Designing an antibody Fv against maize nitrate reductase

The target is the FAD-binding FR-type domain of Zea mays nitrate reductase [NADH] 1: REKIHCRLVGKKELSRDVRLFRFSLPSPDQVLGLPIGKHIFVCASIEGKLCMRAYTPTSMVDEIGHFDLLVKVYFKNEHPKFPNGGLMTQYLDSLPVGSYIDVKGPLGHVEYT

The starting Fv, numbered sequentially along its heavy (H:) and light (L:) chains: VH: QVQLVQSGAEVKKPGASVKVSCKAFGYTSRSNFDHWVRQAPGQGLEWVGWILDIGAYHNYAQKFQGRVTMTRDTSISTAYMELSRLRSDDTAVYYCARDDFRPIETDDLDYWGQGTMVTVSS VL: DIQMTQSPSSVSASVGDRVTIACRASQSGKRDMNWYQQRPGKAPQLLIYASSKLQSGVPSRFSGSGSGTDFTLTINSLQPEDFATYYCQQDYNTRITFGGGTKLEIK

In silico complex, binder last:
């Protein structure tokens, strides 16, 4: 599946470490079309490394022109097992409105064999 | 366009609870913030809090912490605000309002219900 | 939390006048200001968002400006239908604060 480029159009701080992001789809008439039991991958180059993380959007599958992500940000030195925190979640939190991300999918965790 | 329709007026005694409903018509999204705002007679607007259906997230104004509970029933597009241990100074019109999560990055309240008068009297 | 100081609390003016309403946030949230109009017996309605943008259907005689901690709503050429109470509003960490309101009375 090809990557799609989605623009960050809304960001809300729900708590100290939880964010709600809204991303526009490439076309205002488009739907994400995520099947039940599937997820998308957010792709980014972070510190020279290609990072890819799975997210299940919180928006309904028939919402037109956008999708939403509810993200817990894992900051440095706050999580015993992850002293550097979550690279992708910190990256997403750093993005200004108007920035783009790359998205792949939909993909499920269910084996496709 | 979204329309918000609230339950009818309530008269309560001090110490009781009230539960106000707000049904949305037109457009629905799981990422809608349902806000509650009250206005005592002749007074200004006072924010009570919001609820977001996903993840049971809410944020209540400090004044109401411990006395307010906000819930949603997404299957019927209805938000609820319950205020307990009522006092006479809780007498107000209670509005529901919806933050449509606008792309321009402000928490602006585009859609308002008609208001529900709650009267608390001895 | 942000404290909002709105002034004046009331103003009396004539049709055709220019009216300016001020709102000051107690600290720099670096957030935009929203403005609401509330006519007697009605729910508030969004008038201006993002400090200066007119909501759909709002007449061009309304304008908003400001940044930082100081924001204004201006009504040019006041009309009889502008009799209402006006509220400024800002948010911090999704917590909403309203100004105390400005009651505009038409002479």
């Amino acid at each position: 599946r090809e990557k799609i480029h989605c623009r960050l159009v809304g960001k809300k701080e729900l708590s100290r470490d939880v964010r709600l992001f809204r991303f526009s789809l490439p076309s205002p008439d488009q739907v994400l079309g995520l099947p039940i039991g599937k997820h998308i991958f957010v792709c980014a180059s972070i510190e020279g490394k290609l990072c890819m993380r799975a997210y299940t959007p919180t928006s309904m599958v028939d919402e037109i022109g956008h999708f939403d992500l509810l993200v817990k940000v894992y900051f440095k030195n706050e999580h015993p097992k992850f002293p550097n925190g979550g690279l992708m979640t910190q990256y997403l939190d750093s993005l200004p409105v108007g920035s783009y991300i790359d998205v792949k999918g939909p993909l499920g965790h269910v084996e496709y064999t | 366009q979204v329309q918000l329709v609230q339950s009818g007026a309530e008269v309560k005694k001090p110490g009781a609870s009230v539960k106000v409903s707000c049904k949305a018509f037109g457009y629905t999204s799981r990422s809608n913030f349902d806000h509650w705002v009250r206005q005592a007679p002749g007074q200004g607007l006072e924010w009570v809090g919001w609820i977001l259906d996903i993840g049971a997230y809410h944020n209540y104004a400090q004044k109401f912490q411990g006395r307010v509970t906000m819930t949603r029933d997404t299957s019927i597009s209805t938000a609820y605000m319950e205020l307990s241990r009522l006092r006479s100074d809780d007498t107000a019109v209670y509005y529901c309002a919806r933050d449509d999560f606008r792309p321009i990055e402000t928490d602006d309240l585009d859609y308002w219900g008609q208001g529900t008068m709650v009267t608390v009297s001895s | 939390d942000i404290q909002m100081t709105q002034s004046p609390s009331s103003v009396s003016a004539s049709v055709g006048d220019r009216v300016t309403i001020a709102c000051r946030a107690s600290q720099s949230g670096k957030r935009d200001m929203n403005w609401y109009q509330q006519r007697p017996g009605k729910a508030p309605q969004l008038l201006i968002y993002a400090s200066s943008k007119l909501q759909s259907g709002v007449p061009s005689r309304f304008s908003g400006s400001g940044s930082g901690t100081d924001f204004t709503l201006t009504i040019n050429s006041l009309q009889p239908e502008d009799f209402a109470t006006y509220y400024c509003q800002q948010d911090y960490n999704t917590r909403i604060t309203f100004g105390g309101g400005t009651k505009l009375e038409i002479k």

All structures and binding effects here are computed estimates that only experiments could confirm.

1. Would we regret ordering H:F101M+L:T94N, given that H:Phe101 rests against target Gly10, Lys12, Leu20, Phe21 and Arg22, while L:Thr94 grazes target Glu13? No, predicted binding improves slightly, and this becomes the running best. H:Met101 keeps the Gly10, Lys12 and Leu20 contacts, L:Asn94 hydrogen-bonds to the Glu13 backbone, and the H:Asp100 backbone bonds to target Arg22. The new bonds may just outweigh the lost packing.

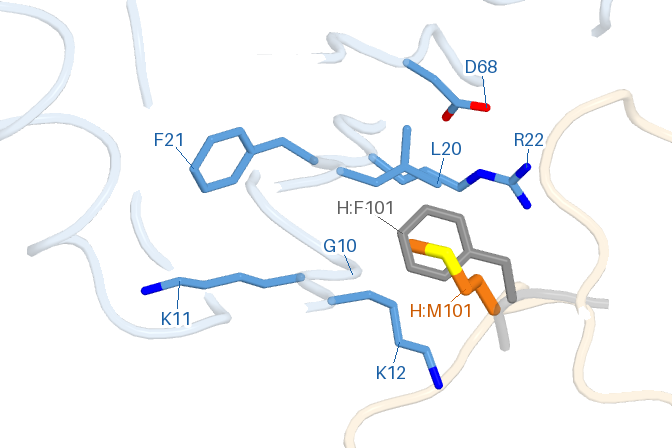
H:F101M among target Gly10, Lys12, Leu20, Phe21 and Arg22, with the old side chain gray, the new one orange and target residues blue. These views use one predicted model apiece and draw its polar contacts as dashes; the text counts only contacts that most of the models share.

2. H:Ser29 hydrogen-bonds to target Arg22 and Glu63, and H:Tyr57 lies against target Leu14 and Leu70. What does H:S29K+H:Y57L do to the strength of the complex? It weakens it greatly in the prediction, so the running best stays. No reliable binding arrangement emerges. Lysine may be repelled by Arg22, or leucine may fit the hydrophobic patch poorly.

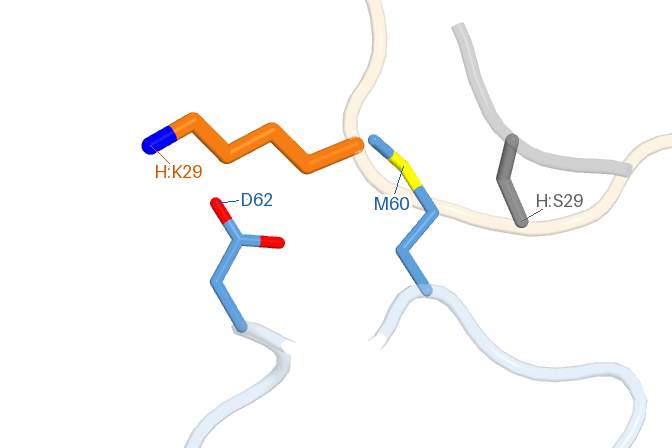
H:S29K near target Met60 and Asp62, with the old binder laid onto the new pose.

3. How does H:S29H+H:M101E affect the favourability of binding, when it replaces that same serine and the methionine touching target Gly10, Lys12 and Leu20? Computed favourability drops sharply, and neither swap is kept. The binder cannot be placed with confidence. Burying glutamate may cost more than nearby positive charges repay, though histidine's bulk could also be responsible.

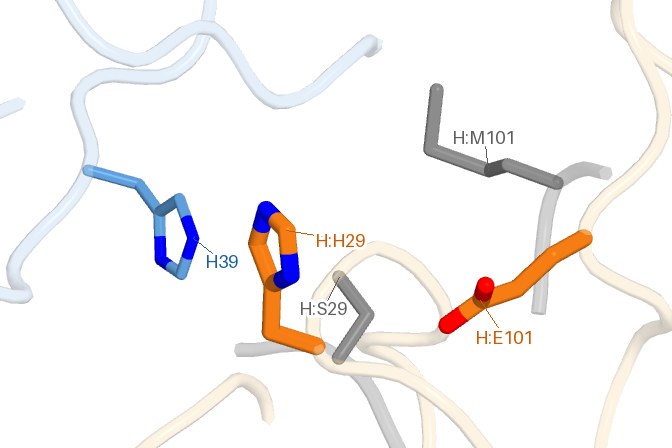
H:M101E and H:S29H with target His39, the old binder superimposed on the new pose.

4. H:Leu52 touches target Leu14, while L:Ile96 has no lasting target contact. Is it fair to say that H:L52F+L:I96A outperforms the running best? Yes, it is predicted to bind better, and both swaps carry forward. H:Phe52 reaches both Leu14 and Leu20 on the target, and H:Trp50 now meets Leu14, although H:Tyr57 leaves target Leu70. The larger ring plausibly covers the leucines more fully; L:Ala96, still out of contact, could contribute indirectly.

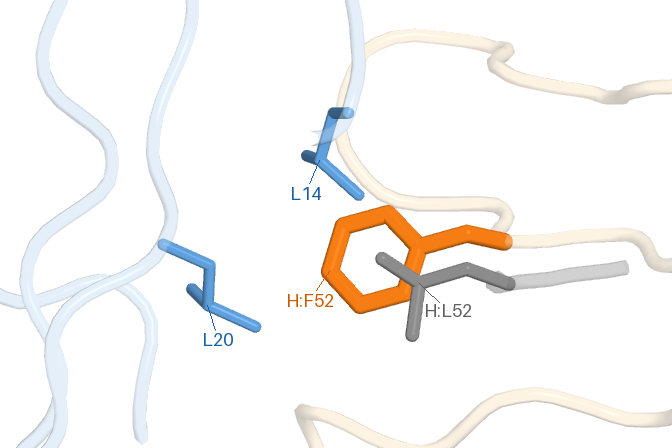
H:L52F beside target Leu14 and Leu20.

5. H:Ser31 touches target Leu20 and hydrogen-bonds to target Asp68, and H:Ile54 leans on target Thr58. Is H:S31G+H:I54Y worse at binding than the running best? Yes, it is predicted to be far worse, and we set it aside. There is no trustworthy pose to inspect. Glycine removes a bonding hydroxyl and may loosen the loop, while tyrosine may crowd Thr58.

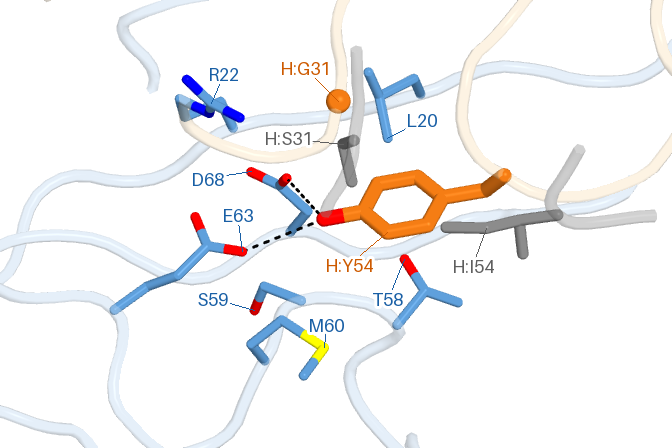
H:I54Y and H:S31G with target Leu20, Thr58, Met60 and Asp68.

6. Would we regret ordering H:W50F+H:M101Q, where H:Trp50 contacts target Leu14 and H:Met101 lies across target Gly10, Lys12, Leu20 and Arg22? Probably; modelled binding gets much worse, and the running best stands. The new geometry is too uncertain to read, but a smaller ring and a more polar side chain could both erode hydrophobic packing.

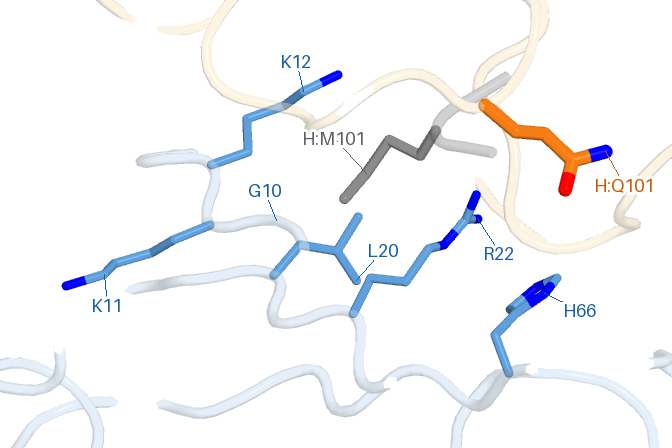
H:M101Q with target Gly10, Lys12, Leu20 and Arg22.

7. H:Ser31 bonds to target Asp68, and H:Phe33 covers target Lys12, Leu14 and Leu20. What does H:S31K+H:F33W do to the complex? It is predicted to weaken it, so the pair is dropped. In a shifted pose, H:Lys31 forms salt bridges with target Glu63 and Asp68 but also approaches target Arg22. H:Trp33 misses Leu20, and H:Ser29 loses its bond to Arg22. Repulsion and lost contacts may outweigh the salt bridges.

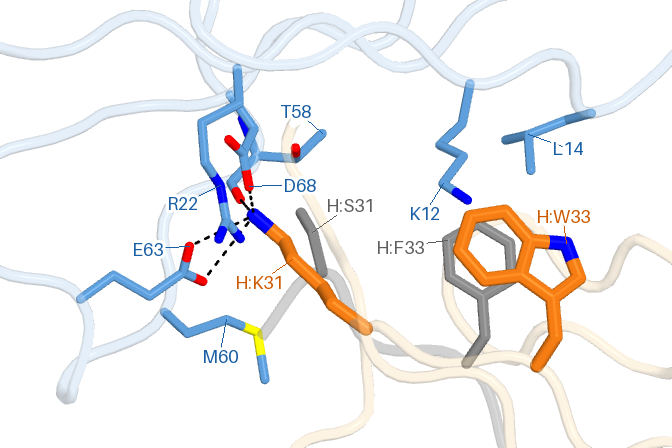
H:S31K+H:F33W among target Lys12, Leu14, Arg22, Glu63 and Asp68.

8. H:Asn32 has no stable partner on the target, whereas H:Asp107 forms a salt bridge with target Lys12. How is the favourability of binding affected by H:N32Y+H:D107I? It goes up in the prediction, giving a new running best. H:Tyr32 only brushes target Glu63, and H:Ile107 makes no consistent contact. The pose shifts, however, bringing H:Ile104 against target Gly10 and Lys11 and returning H:Tyr57 to target Leu70. That packing may be worth more than the salt bridge, whose charges must shed water to pair.

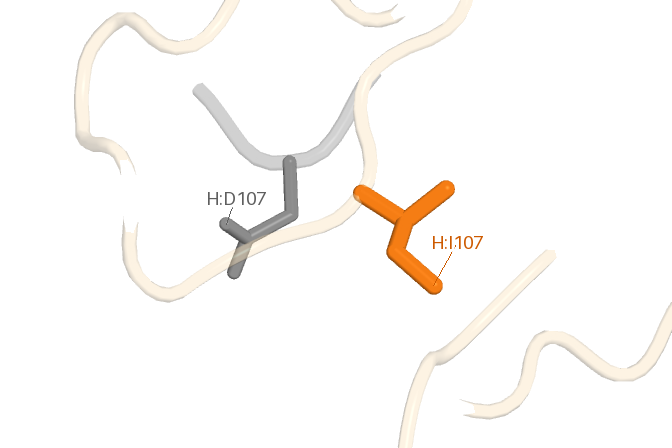
H:D107I, with the old binder laid onto the new pose and no target residue close enough to draw.

9. H:Tyr57 now sits against target Val18 and Leu70, and H:Asp100 has no persistent target contact. Can we say that H:Y57I+H:D100N outperforms the running best? We can; computed binding improves, and both swaps stay. H:Ile57 contacts target Leu14 and Val18, while H:Phe52 gives up Leu14 and H:Asn100 remains unengaged. Isoleucine may suit this aliphatic surface, or removing a charge may help the loop; the step cannot separate the two.

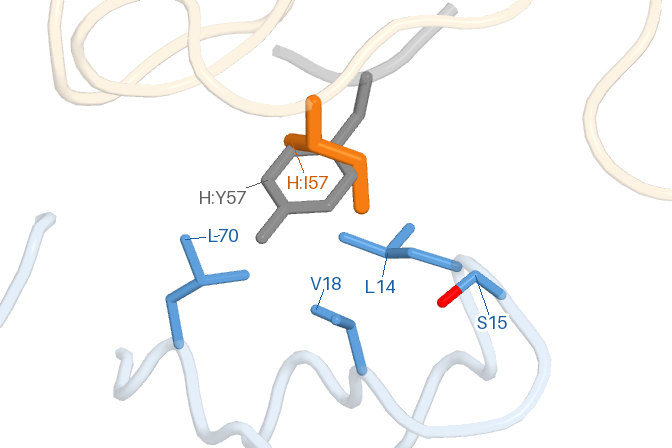
H:Y57I beside target Leu14, Ser15, Val18 and Leu70.

10. Neither H:Gly55 nor L:Lys53 holds a contact with the target. Is H:G55A+L:K53N a worse binder than the running best? Yes, by a large predicted margin, so neither swap survives. H:Ala55 now touches target Leu70, but H:Phe52 loses target Leu20 and Leu70, and H:Asp53 loses Leu70 too. L:Asn53 stays out of contact. The added methyl may displace its neighbours or disturb a turn that needs glycine's flexibility.

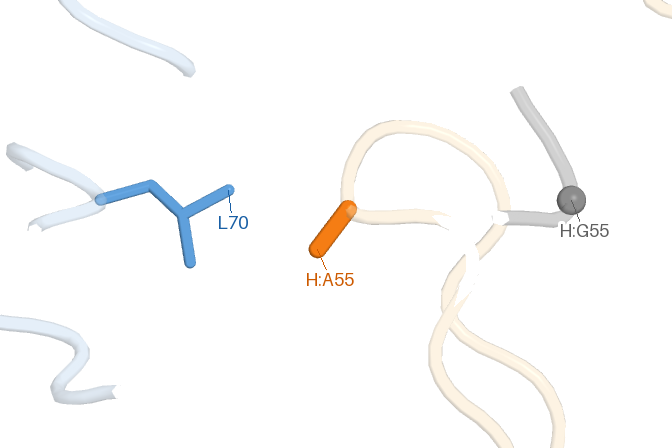
H:G55A near target Leu70, with the old binder overlaid on the new pose.

11. H:Ile104 spans target Gly10, Lys11, Lys12, Leu20 and Arg22, with a backbone hydrogen bond to Lys12, which H:Ile107 merely grazes. Is H:I104D+H:I107D an order we would regret? Probably; expected binding falls steeply, and we keep both isoleucines. No dependable pose is found. Since earlier designs tolerated H:Asp107, the likelier cause is putting a short, charged side chain in place of the closely packed H:Ile104.

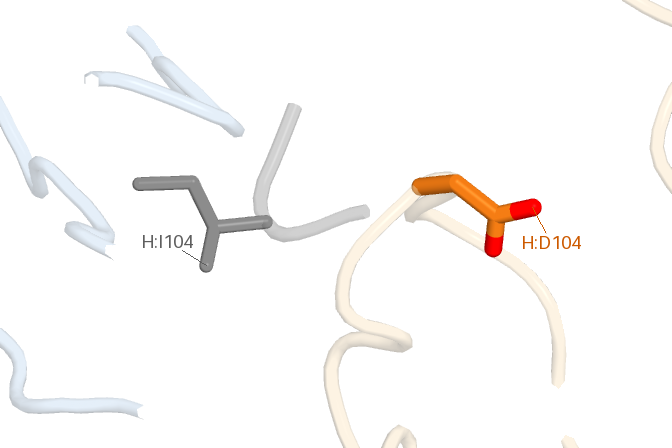
H:I104D, with the old binder superimposed on the new pose and no target residue near enough to show.

12. H:Arg30 skims target Thr58, and H:Asp34 has no regular target partner. What does H:R30T+H:D34I do to the strength of the complex? The modelled complex weakens, leaving the running best unchanged. H:Thr30 lightly touches target Thr58 and Met60, and H:Ile34 remains unengaged. Target Glu63 gains hydrogen bonds from H:Tyr27 and H:Ser29, while target Leu70 loses H:Asp53 and target Val18 loses H:Ile57. These mixed changes do not clearly explain the result.

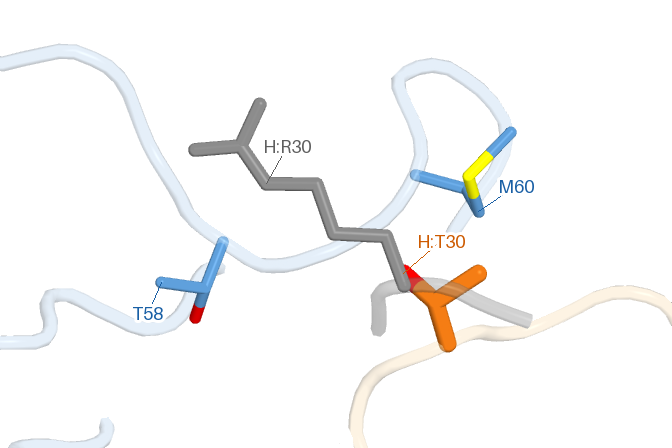
H:R30T beside target Thr58 and Met60.

13. How does the favourability of binding respond to H:D53P+L:G29I, given that H:Asp53 rests on target Leu70 and L:Gly29 has no firm contact? It is computed to go down, and the swaps are discarded. Neither new residue engages the target, and H:Ser31 loses its hydrogen bond to the backbone of target Thr58. Despite some packing gained nearby, proline may constrain the heavy-chain loop unfavourably.

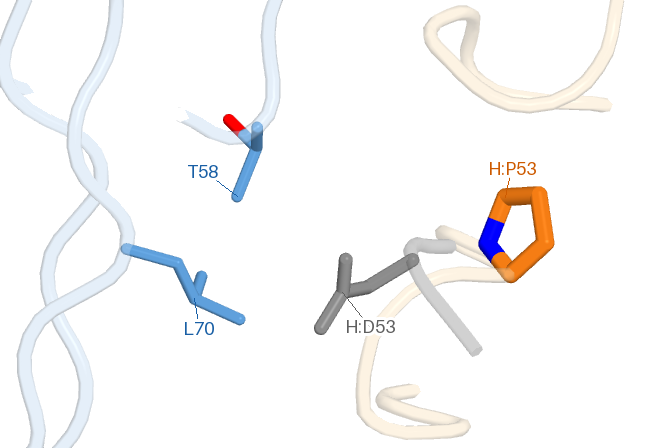
H:D53P with target Thr58 and Leu70.

14. H:Ser29 now lacks a lasting contact, while H:Ser31 bonds to the backbone of target Thr58. Does H:S29F+H:S31Y outperform the running best? No, it is predicted to bind far worse, and the serines remain. The binder's placement becomes uncertain, perhaps because two aromatic rings cannot fit where this loop approaches the target.

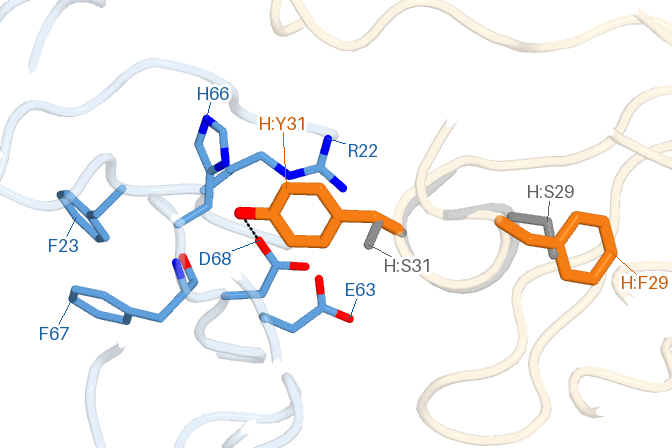
H:S31Y and H:S29F near target Arg22, Glu63, His66 and Asp68, with the old binder laid onto the new pose.

The overall best comes from step 9 and carries H:N32Y+H:L52F+H:Y57I+H:D100N+H:F101M+H:D107I+L:T94N+L:I96A. It is predicted to bind far better than the start, with moderate confidence in the modelled interface.

Its sequence is: VH: QVQLVQSGAEVKKPGASVKVSCKAFGYTSRSYFDHWVRQAPGQGLEWVGWIFDIGAIHNYAQKFQGRVTMTRDTSISTAYMELSRLRSDDTAVYYCARDNMRPIETIDLDYWGQGTMVTVSS VL: DIQMTQSPSSVSASVGDRVTIACRASQSGKRDMNWYQQRPGKAPQLLIYASSKLQSGVPSRFSGSGSGTDFTLTINSLQPEDFATYYCQQDYNNRATFGGGTKLEIK

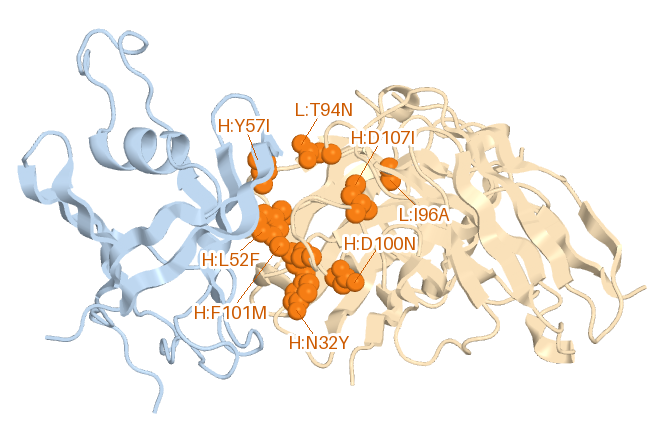
The whole final complex, with the target pale blue, the binder pale orange and side chains that differ from the start as orange spheres.

What, then, does this target want? Because the swaps came in pairs, individual preferences are inferences. The predictions favour hydrophobic cover over target Leu14, Val18, Leu20 and Leu70, supplied by aromatic H:Phe33, H:Trp50 and H:Phe52 and branched H:Ile57. They also favour nonpolar side chains in the third heavy-chain loop, where H:Ile104 lies along target Gly10 to Lys12 and H:Met101 sits by target Arg22.

Around this core, they favour hydrogen bonds: H:Tyr32 to target Glu63, and H:Ser31, H:Glu105 and L:Asn94 to the target backbone at Thr58, Lys11 and Glu13, respectively. Salt bridges appear dispensable.

The predictions argue against bulky replacements for H:Ser29 and H:Ser31, polar or acidic ones for H:Met101 and H:Ile104, and stiffening the loop at H:Asp53 or H:Gly55. Although the site offers many charges to pair with, they favour preserving its hydrophobic packing first.